The target is the branched-chain amino acid transport system permease protein from Actinomycetes, possibly a single domain of it.

Target sequence: MAANEDRLVDKQLQVYEDWSAKHRRMIRSLITDELIEEHCKRPLGQHSDDLERVLQYFRRQPQAGKYIGVMTRPWAEYRIGVLSGVRGQPAKILDDETFPTEEAVLHGIFLRRVRDLKGE

Starting nanobody, numbered sequentially along the chain: QVQLQESGGGLVQAGGSLRLSCAASGRIFSLYAFGWFRQAPGKEREFVAAISWSGATRYDADSVKGRFAISRDNAKNTVYLQMNSLKPEDTAVYYCAAGLVSPSYGKPELYDYWGQGTQVTVSS

Predicted starting complex, target first:
């Protein structure tokens, strides 16, 4: 019956939402000052298992609102951009903060993701 | 946890200079952005200056007009606010704040840790 199918869909959505919330809390629990220091020192390259789990979680988030590094002067200036999620639309520059290297902007993005995660 | 202690405030004549210090205790000072805010009696707390973990700086252009400089010394776990050409309207309690933020553009809610403040009084 249609009413039973609607309840089953509602239950499946509730289970997905519960799992998503539990997963987010687990990722948040991995983020310590030591983990943040690890990323600061080595934003690229080999990471600990915990840092890699956090980074993979961030990579799997939806494209809309995703932070990316944007080279605004070749090899000299990077800024944080935000993806619209619409194919073909360029990223919008988030603010006037600049970074001298790719590693620096990657760490800046990581910090914004951490702050967003803690605020959810 | 980060604990912040301001110092260097006091009484100074207009046109003079002061350097405020903010000593931070905590293991990972270099990961934090720091800001200076001030609050005069009967007024709201206002942004003065901030410095990011990477050393990028921001100032409230209207209030400081190139007179103040923020800096950090990661080896000493200390943030400084050099204040030059002081005016009576600079009189306030100055607060140091810290947070895991990329860049501070003057929103106090982005800072997680606050000092108790140091009084700066500029006489005419």
């Amino acid at each position: 019956m249609a009413a039973n199918e609607d309840r089953l869909v509602d239950k499946q959505l509730q289970v997905y939402e519960d799992w998503s919330a539990k997963h987010r809390r687990m990722i948040r629990s991995l983020i310590t000052d030591e983990l943040i220091e690890e990323h600061c020192k080595r934003p690229l390259g080999q990471h600990s298992d915990d840092l890699e789990r956090v980074l993979q979680y961030f990579r799997r988030q939806p494209q809309a609102g995703k932070y990316i590094g944007v080279m605004t002067r070749p090899w000299a200036e990077y800024r944080i951009g935000v993806l619209s999620g619409v194919r073909g639309q360029p990223a919008k520059i988030l603010d006037d903060e600049t970074f001298p290297t790719e590693e620096a902007v990657l760490h800046g993005i990581f910090l914004r993701r951490v702050r967003d995660l803690k605020g959810e | 946890q980060v604990q912040l202690q301001e110092s260097g405030g006091g009484l100074v004549q207009a046109g003079g200079s002061l350097r405020l210090s903010c000593a931070a205790s905590g293991r990972i000072f270099s990961l934090y952005a720091f800001g200076w805010f001030r609050q005069a009696p009967g007024k709201e707390r206002e942004f003065v200056a901030a410095i990011s973990w990477s050393g990028a700086t921001r100032y409230d252009a209207d209030s400081v007009k190139g007179r103040f400089a923020i800096s950090r010394d990661n080896a000493k776990n200390t943030v400084y606010l050099q204040m030059n050409s002081l005016k009576p309207e600079d009189t306030a309690v100055y607060y140091c704040a810290a947070g895991l933020v990329s860049p501070s553009y003057g929103k106090p809610e982005l800072y997680d840790y606050w000092g108790q403040g140091t009084q700066v009084t500029v006489s005419s």

All structures and binding outcomes here are predictions from modelled complexes, not measurements.

Q: Does the candidate Y32->R + S52->G gain or lose predicted affinity compared with the starting design?

A: It loses predicted affinity, and the starting design remains the current lead. Y32 in CDR1 only grazes the target's D33, and S52 in CDR2 only grazes its E97. The candidate cannot be placed confidently on the target, so contacts cannot tell us which replacement is responsible.

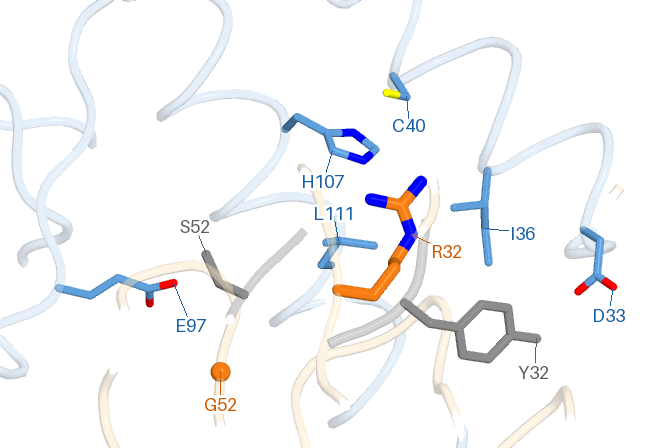
Y32->R + S52->G near target D33 and E97, with old side chains gray, new ones orange and target residues blue. In every panel, a dashed line is a polar contact in that particular model; the text counts only contacts that most of the models share.

Q: With L31->Y + G99->K, would the binder be expected to hold the target more firmly?

A: No, less firmly. L31 in CDR1 rests against the target's helical I36, E37 and C40, while G99 in CDR3 makes no lasting contact. Both replacements add bulk, which may be hard to accommodate, but the modelled complex is again too uncertain to say.

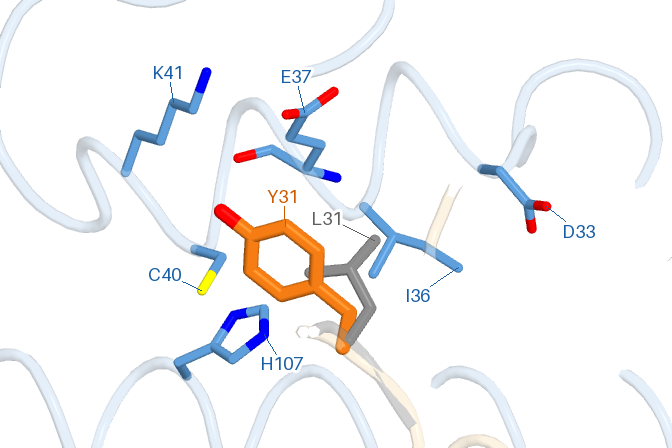
L31->Y, laid onto the earlier design's pose, beside target I36, E37 and C40.

Q: Is it true that P103->G would leave predicted binding unaffected?

A: No, predicted binding rises greatly, and this becomes the current lead. Proline at this CDR3 position only brushes the target's D95, E97 and R112. Glycine makes a backbone hydrogen bond to E97, while the binder's S102 gains packing against target G108 and L111, and its W53 against target C40. Glycine has the backbone NH and flexibility that proline lacks, which probably lets the loop settle closer.

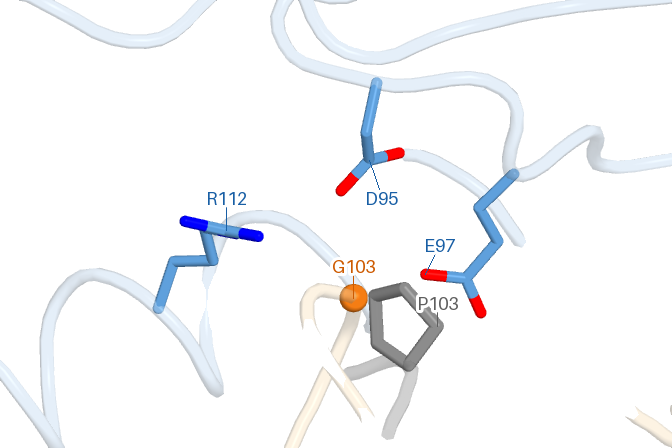
P103->G beside target D95, E97 and R112.

Q: Is I28->L + G99->K expected to keep, gain or lose binding?

A: It is likely to lose a great deal. In the current lead, I28 of CDR1 lies against the target's D33 and E37, and G99 has no steady partner. No reliable pose emerges for the candidate. G99->K has now appeared in two weaker candidates, which makes it suspect, but neither isolates it.

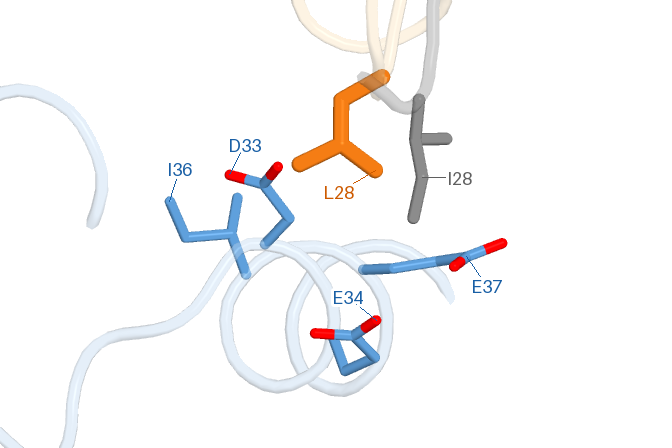
I28->L beside target D33, E34 and E37.

Q: Does R27->V + L31->I cost the binder predicted affinity?

A: No, it brings a large predicted gain and becomes the current lead. In CDR1, R27 packs and forms a salt bridge with the target's D33, whereas valine has no steady contact. I31 keeps leucine's contacts with target I36, E37 and C40 and adds D33, and the binder's I28 now reaches target E34. Close packing along this helix may be worth more than an exposed salt bridge, though neither replacement can take the credit alone.

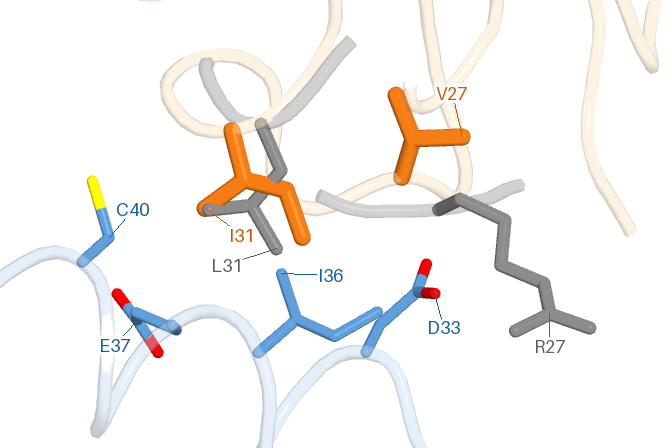
R27->V + L31->I beside target D33, I36, E37 and C40.

Q: Does G103->R gain or lose predicted affinity against the current lead?

A: It loses predicted affinity. Glycine's backbone hydrogen bond to the target's E97 goes, and arginine presses against the target's R112, bringing two positive charges together. The binder's S102 loses its hydrogen bonds to target E97 and R112, and its L110 leaves target R115. Taken with proline, this suggests that the position suits a small, flexible residue.

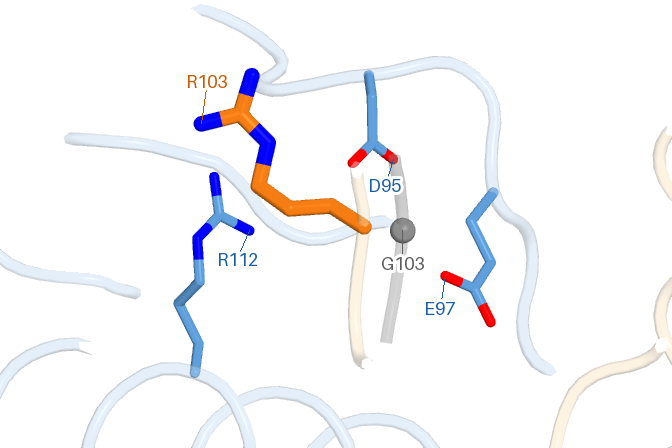
G103->R beside target D95, E97 and R112.

Q: Would S54->T + A56->Y give a firmer predicted hold?

A: Yes, a firmer one, and this becomes the current lead. Neither original CDR2 residue touches the target consistently. T54 now just reaches the target's A104, and Y56 packs against its loop residue E97. A broad ring covering the glutamate is a plausible source of the gain, although the two replacements arrive together.

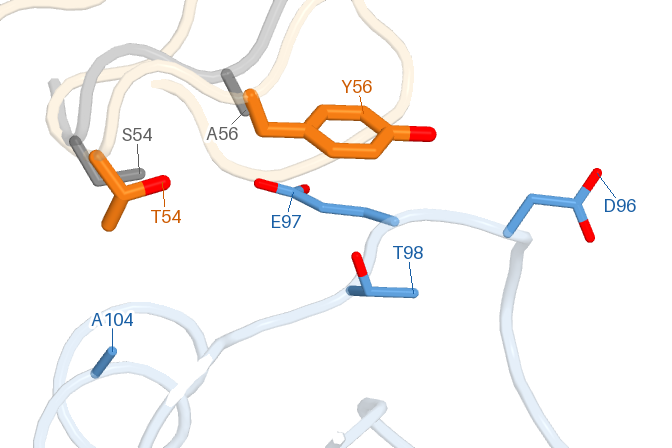
S54->T + A56->Y near target D96, E97, T98 and A104.

Q: Is it true that Y56->K would make no difference to predicted binding?

A: No, predicted binding drops. Lysine trades tyrosine's packing on the target's E97 for a hydrogen bond to its T98, and the binder's R58 gains one to the backbone of target D96. A positive charge might seem ideal beside this acidic loop, yet the lysine forms no salt bridge. The ring's packing appears to be worth more than the new hydrogen bonds.

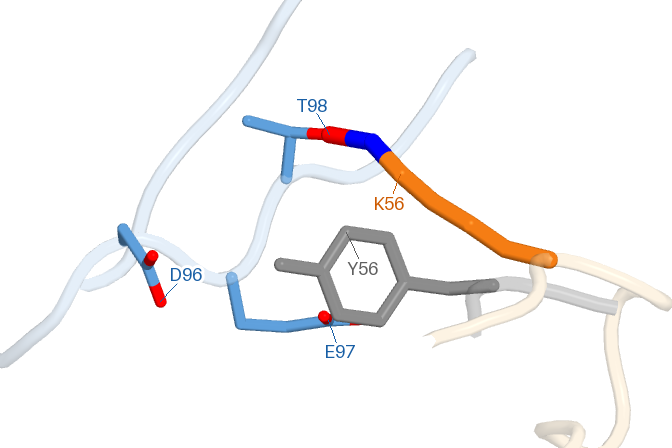
Y56->K beside target D96, E97 and T98.

Q: Should we expect I31->K to keep, gain or lose binding?

A: It is likely to lose binding. Lysine still touches the target's E37 and C40 and reaches its K41, but gives up D33 and the hydrophobic I36. The binder's I28 loses target D33 and E34, and its Y32 loses packing on D33. New contacts from binder T54, Y56 and L100 evidently do not compensate. A compact, branched hydrocarbon seems to seat CDR1 better than a long, charged chain.

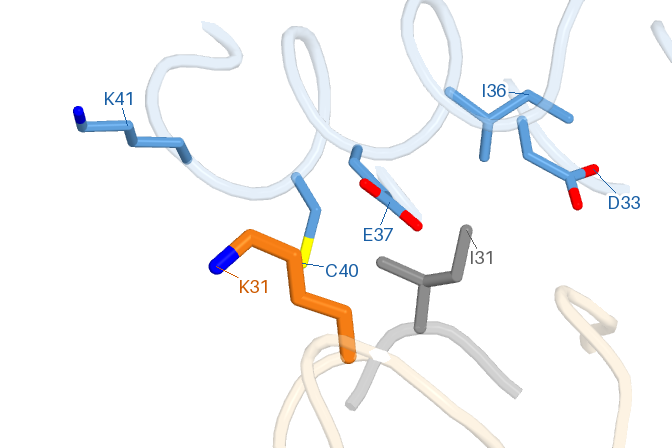
I31->K beside target D33, I36, E37, C40 and K41.

Q: Does S52->T lose predicted affinity for the target?

A: No, predicted affinity is about the same, and the current lead stays. Threonine, like serine, only skims the target's E97. The binder's S102 and G103 lose their hydrogen bonds to E97, while S102 gains one to the backbone of target G108. Individual hydrogen bonds here can apparently be exchanged at little cost.

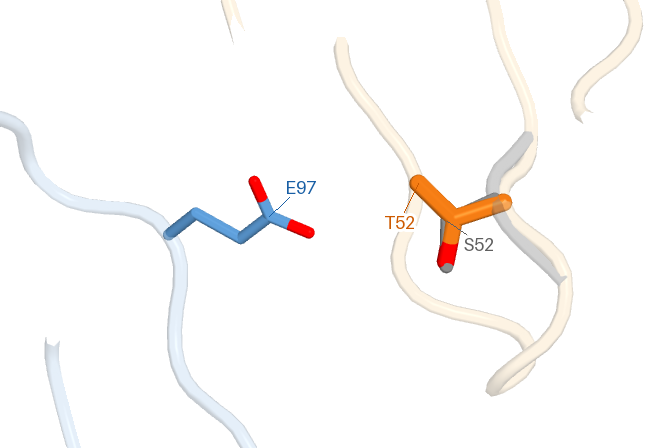
S52->T beside target E97.

Q: Does Y32->N + Y56->A gain or lose predicted affinity?

A: It suffers a large predicted loss. In the current lead, Y32 both packs against and hydrogen-bonds to the target's D33, whereas asparagine makes only a glancing contact with its L111. Alanine at 56 gives up the packing on target E97. Removing both rings probably weakens two separate parts of the interface, in shares we cannot separate.

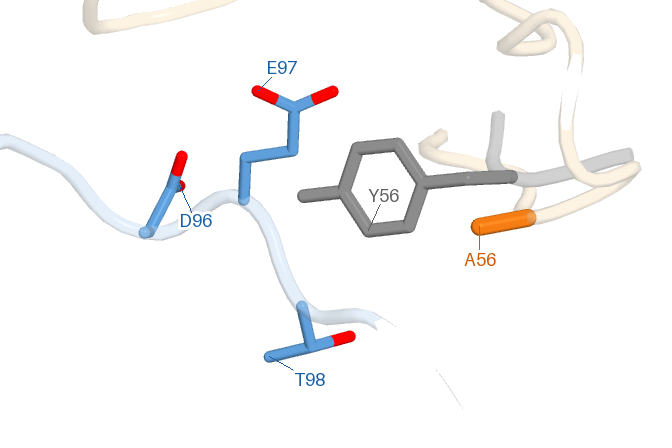
Y56->A beside target D96, E97 and T98.

Q: Would the modelled binder hold on more firmly with I28->W + S102->F?

A: No, far less firmly. Tryptophan touches the same target residues as I28: D33, E34 and E37. The bigger change is in CDR3, where S102 hydrogen-bonds to target E97, makes a backbone hydrogen bond to R112 and fits against G108 and L111. Phenylalanine instead leans on target R112 and bonds through its backbone to R115. The ring may be too large for serine's niche, though tryptophan could also contribute.

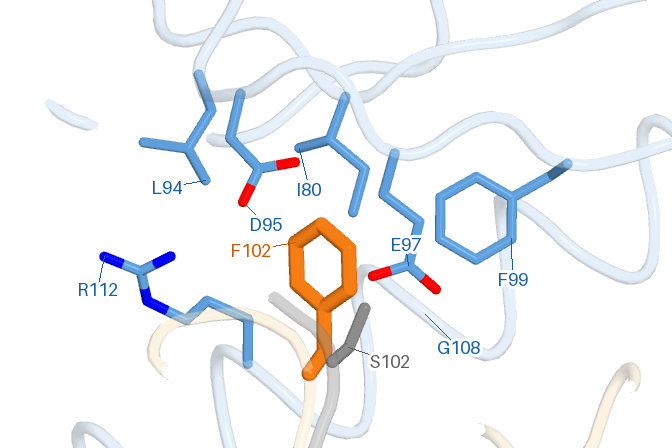
S102->F among target I80, E97, G108 and R112.

Q: Is it true that S102->R + Y105->V would leave predicted binding unchanged?

A: No, predicted binding falls. Arginine forms salt bridges with the target's D95 and E97 and packs against its I80 and G108, and the binder's R58 also pairs with D95. However, R102 sits near the positive target R112 and lacks serine's contact with L111. Meanwhile, Y105 in CDR3 packs and hydrogen-bonds with target E97, and valine does neither. Charge repulsion, the lost ring or both may outweigh the new salt bridges.

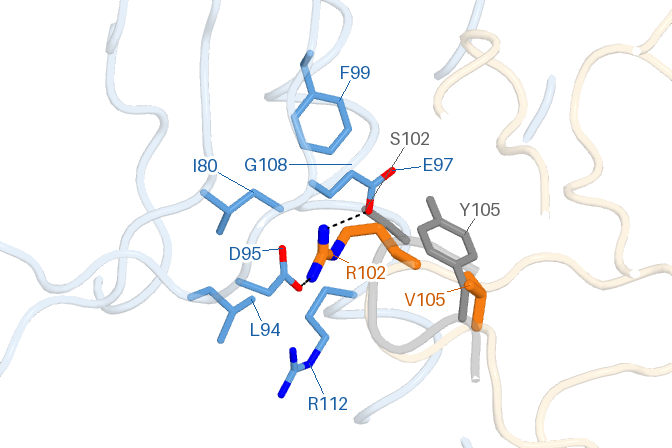
S102->R + Y105->V near target I80, D95, E97 and R112.

Q: Is W53->A + Y105->S likely to keep, gain or lose binding?

A: It is predicted to lose heavily. W53 in CDR2 lies against the target's F99, H107, G108 and L111, while alanine only just touches its C40. Serine at 105 swaps tyrosine's hold on target E97 for a hydrogen bond to D96. The binder shifts, making some new contacts but losing those of I28, I31 and Y32 with target E37, C40 and D33, respectively. Tryptophan probably acts as an anchor, although its removal is not tested alone.

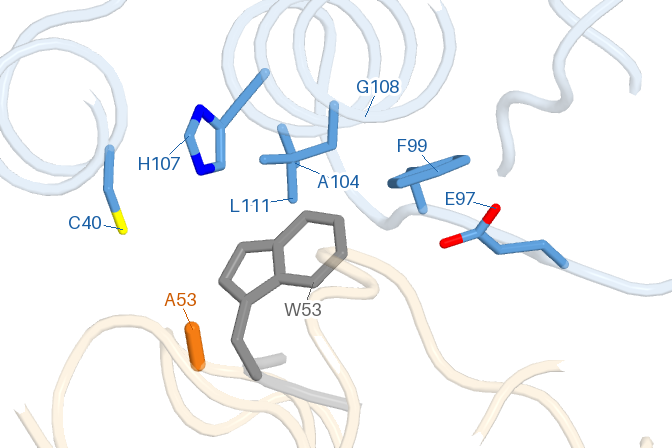
W53->A beside target F99, H107, G108 and L111.

Q: Does Y32->L + Y56->W lose predicted affinity?

A: Yes, predicted affinity is lost. Leucine keeps neither tyrosine's hydrogen bond nor its packing with the target's D33. Tryptophan still covers target E97 and adds D96. Despite other new contacts, the binder's I28 loses target E34, and its S102 loses the hydrogen bond to E97. Losing Y32 is a plausible cause, but this pairing cannot show whether W56 alone would help or harm.

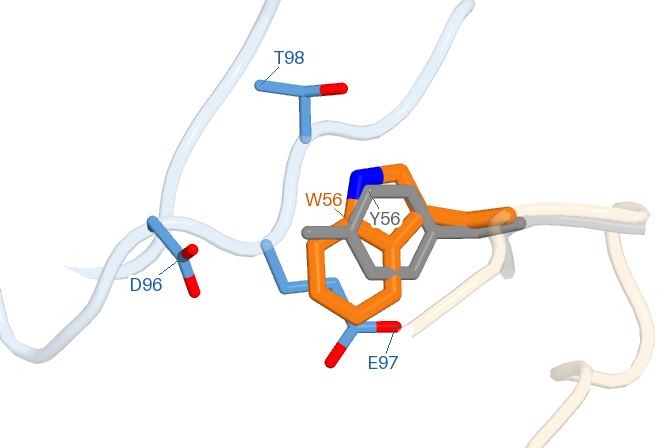
Y56->W beside target D96, E97 and T98.

The best design overall carries R27->V + L31->I + S54->T + A56->Y + P103->G. It is predicted to bind far better than the starting nanobody, with a confidently modelled interface.

Final sequence: QVQLQESGGGLVQAGGSLRLSCAASGVIFSIYAFGWFRQAPGKEREFVAAISWTGYTRYDADSVKGRFAISRDNAKNTVYLQMNSLKPEDTAVYYCAAGLVSGSYGKPELYDYWGQGTQVTVSS

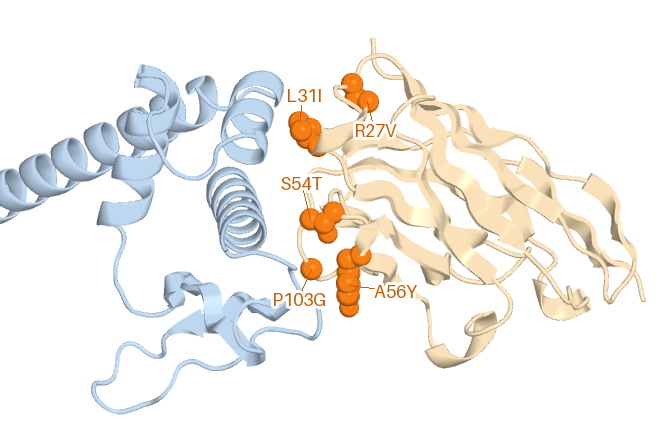
The final complex, with the target pale blue, the binder pale orange and side chains that differ from the start as orange spheres.

So what does this target want? Along its helix from D33 to C40, the predictions favor branched hydrophobic side chains at binder positions 28, 31 and 100, with Y32 hydrogen-bonding to D33. They favor a large aromatic residue, W53, against the target's F99, H107, G108 and L111, and the rings of Y56 and Y105 against its E97. In CDR3, they favor a small polar residue at 102 and glycine at 103, with L110 resting on target R115. Binder position 52 tolerates serine or threonine.

The predictions argue against proline or arginine at 103 and lysine at 31 or 56. Less certainly, since these replacements come in pairs, they discourage bulk at 102, lysine at 99 and removing the rings at 32, 53 or 105. Although much of the site is acidic, close packing is favored over simply adding positive charge.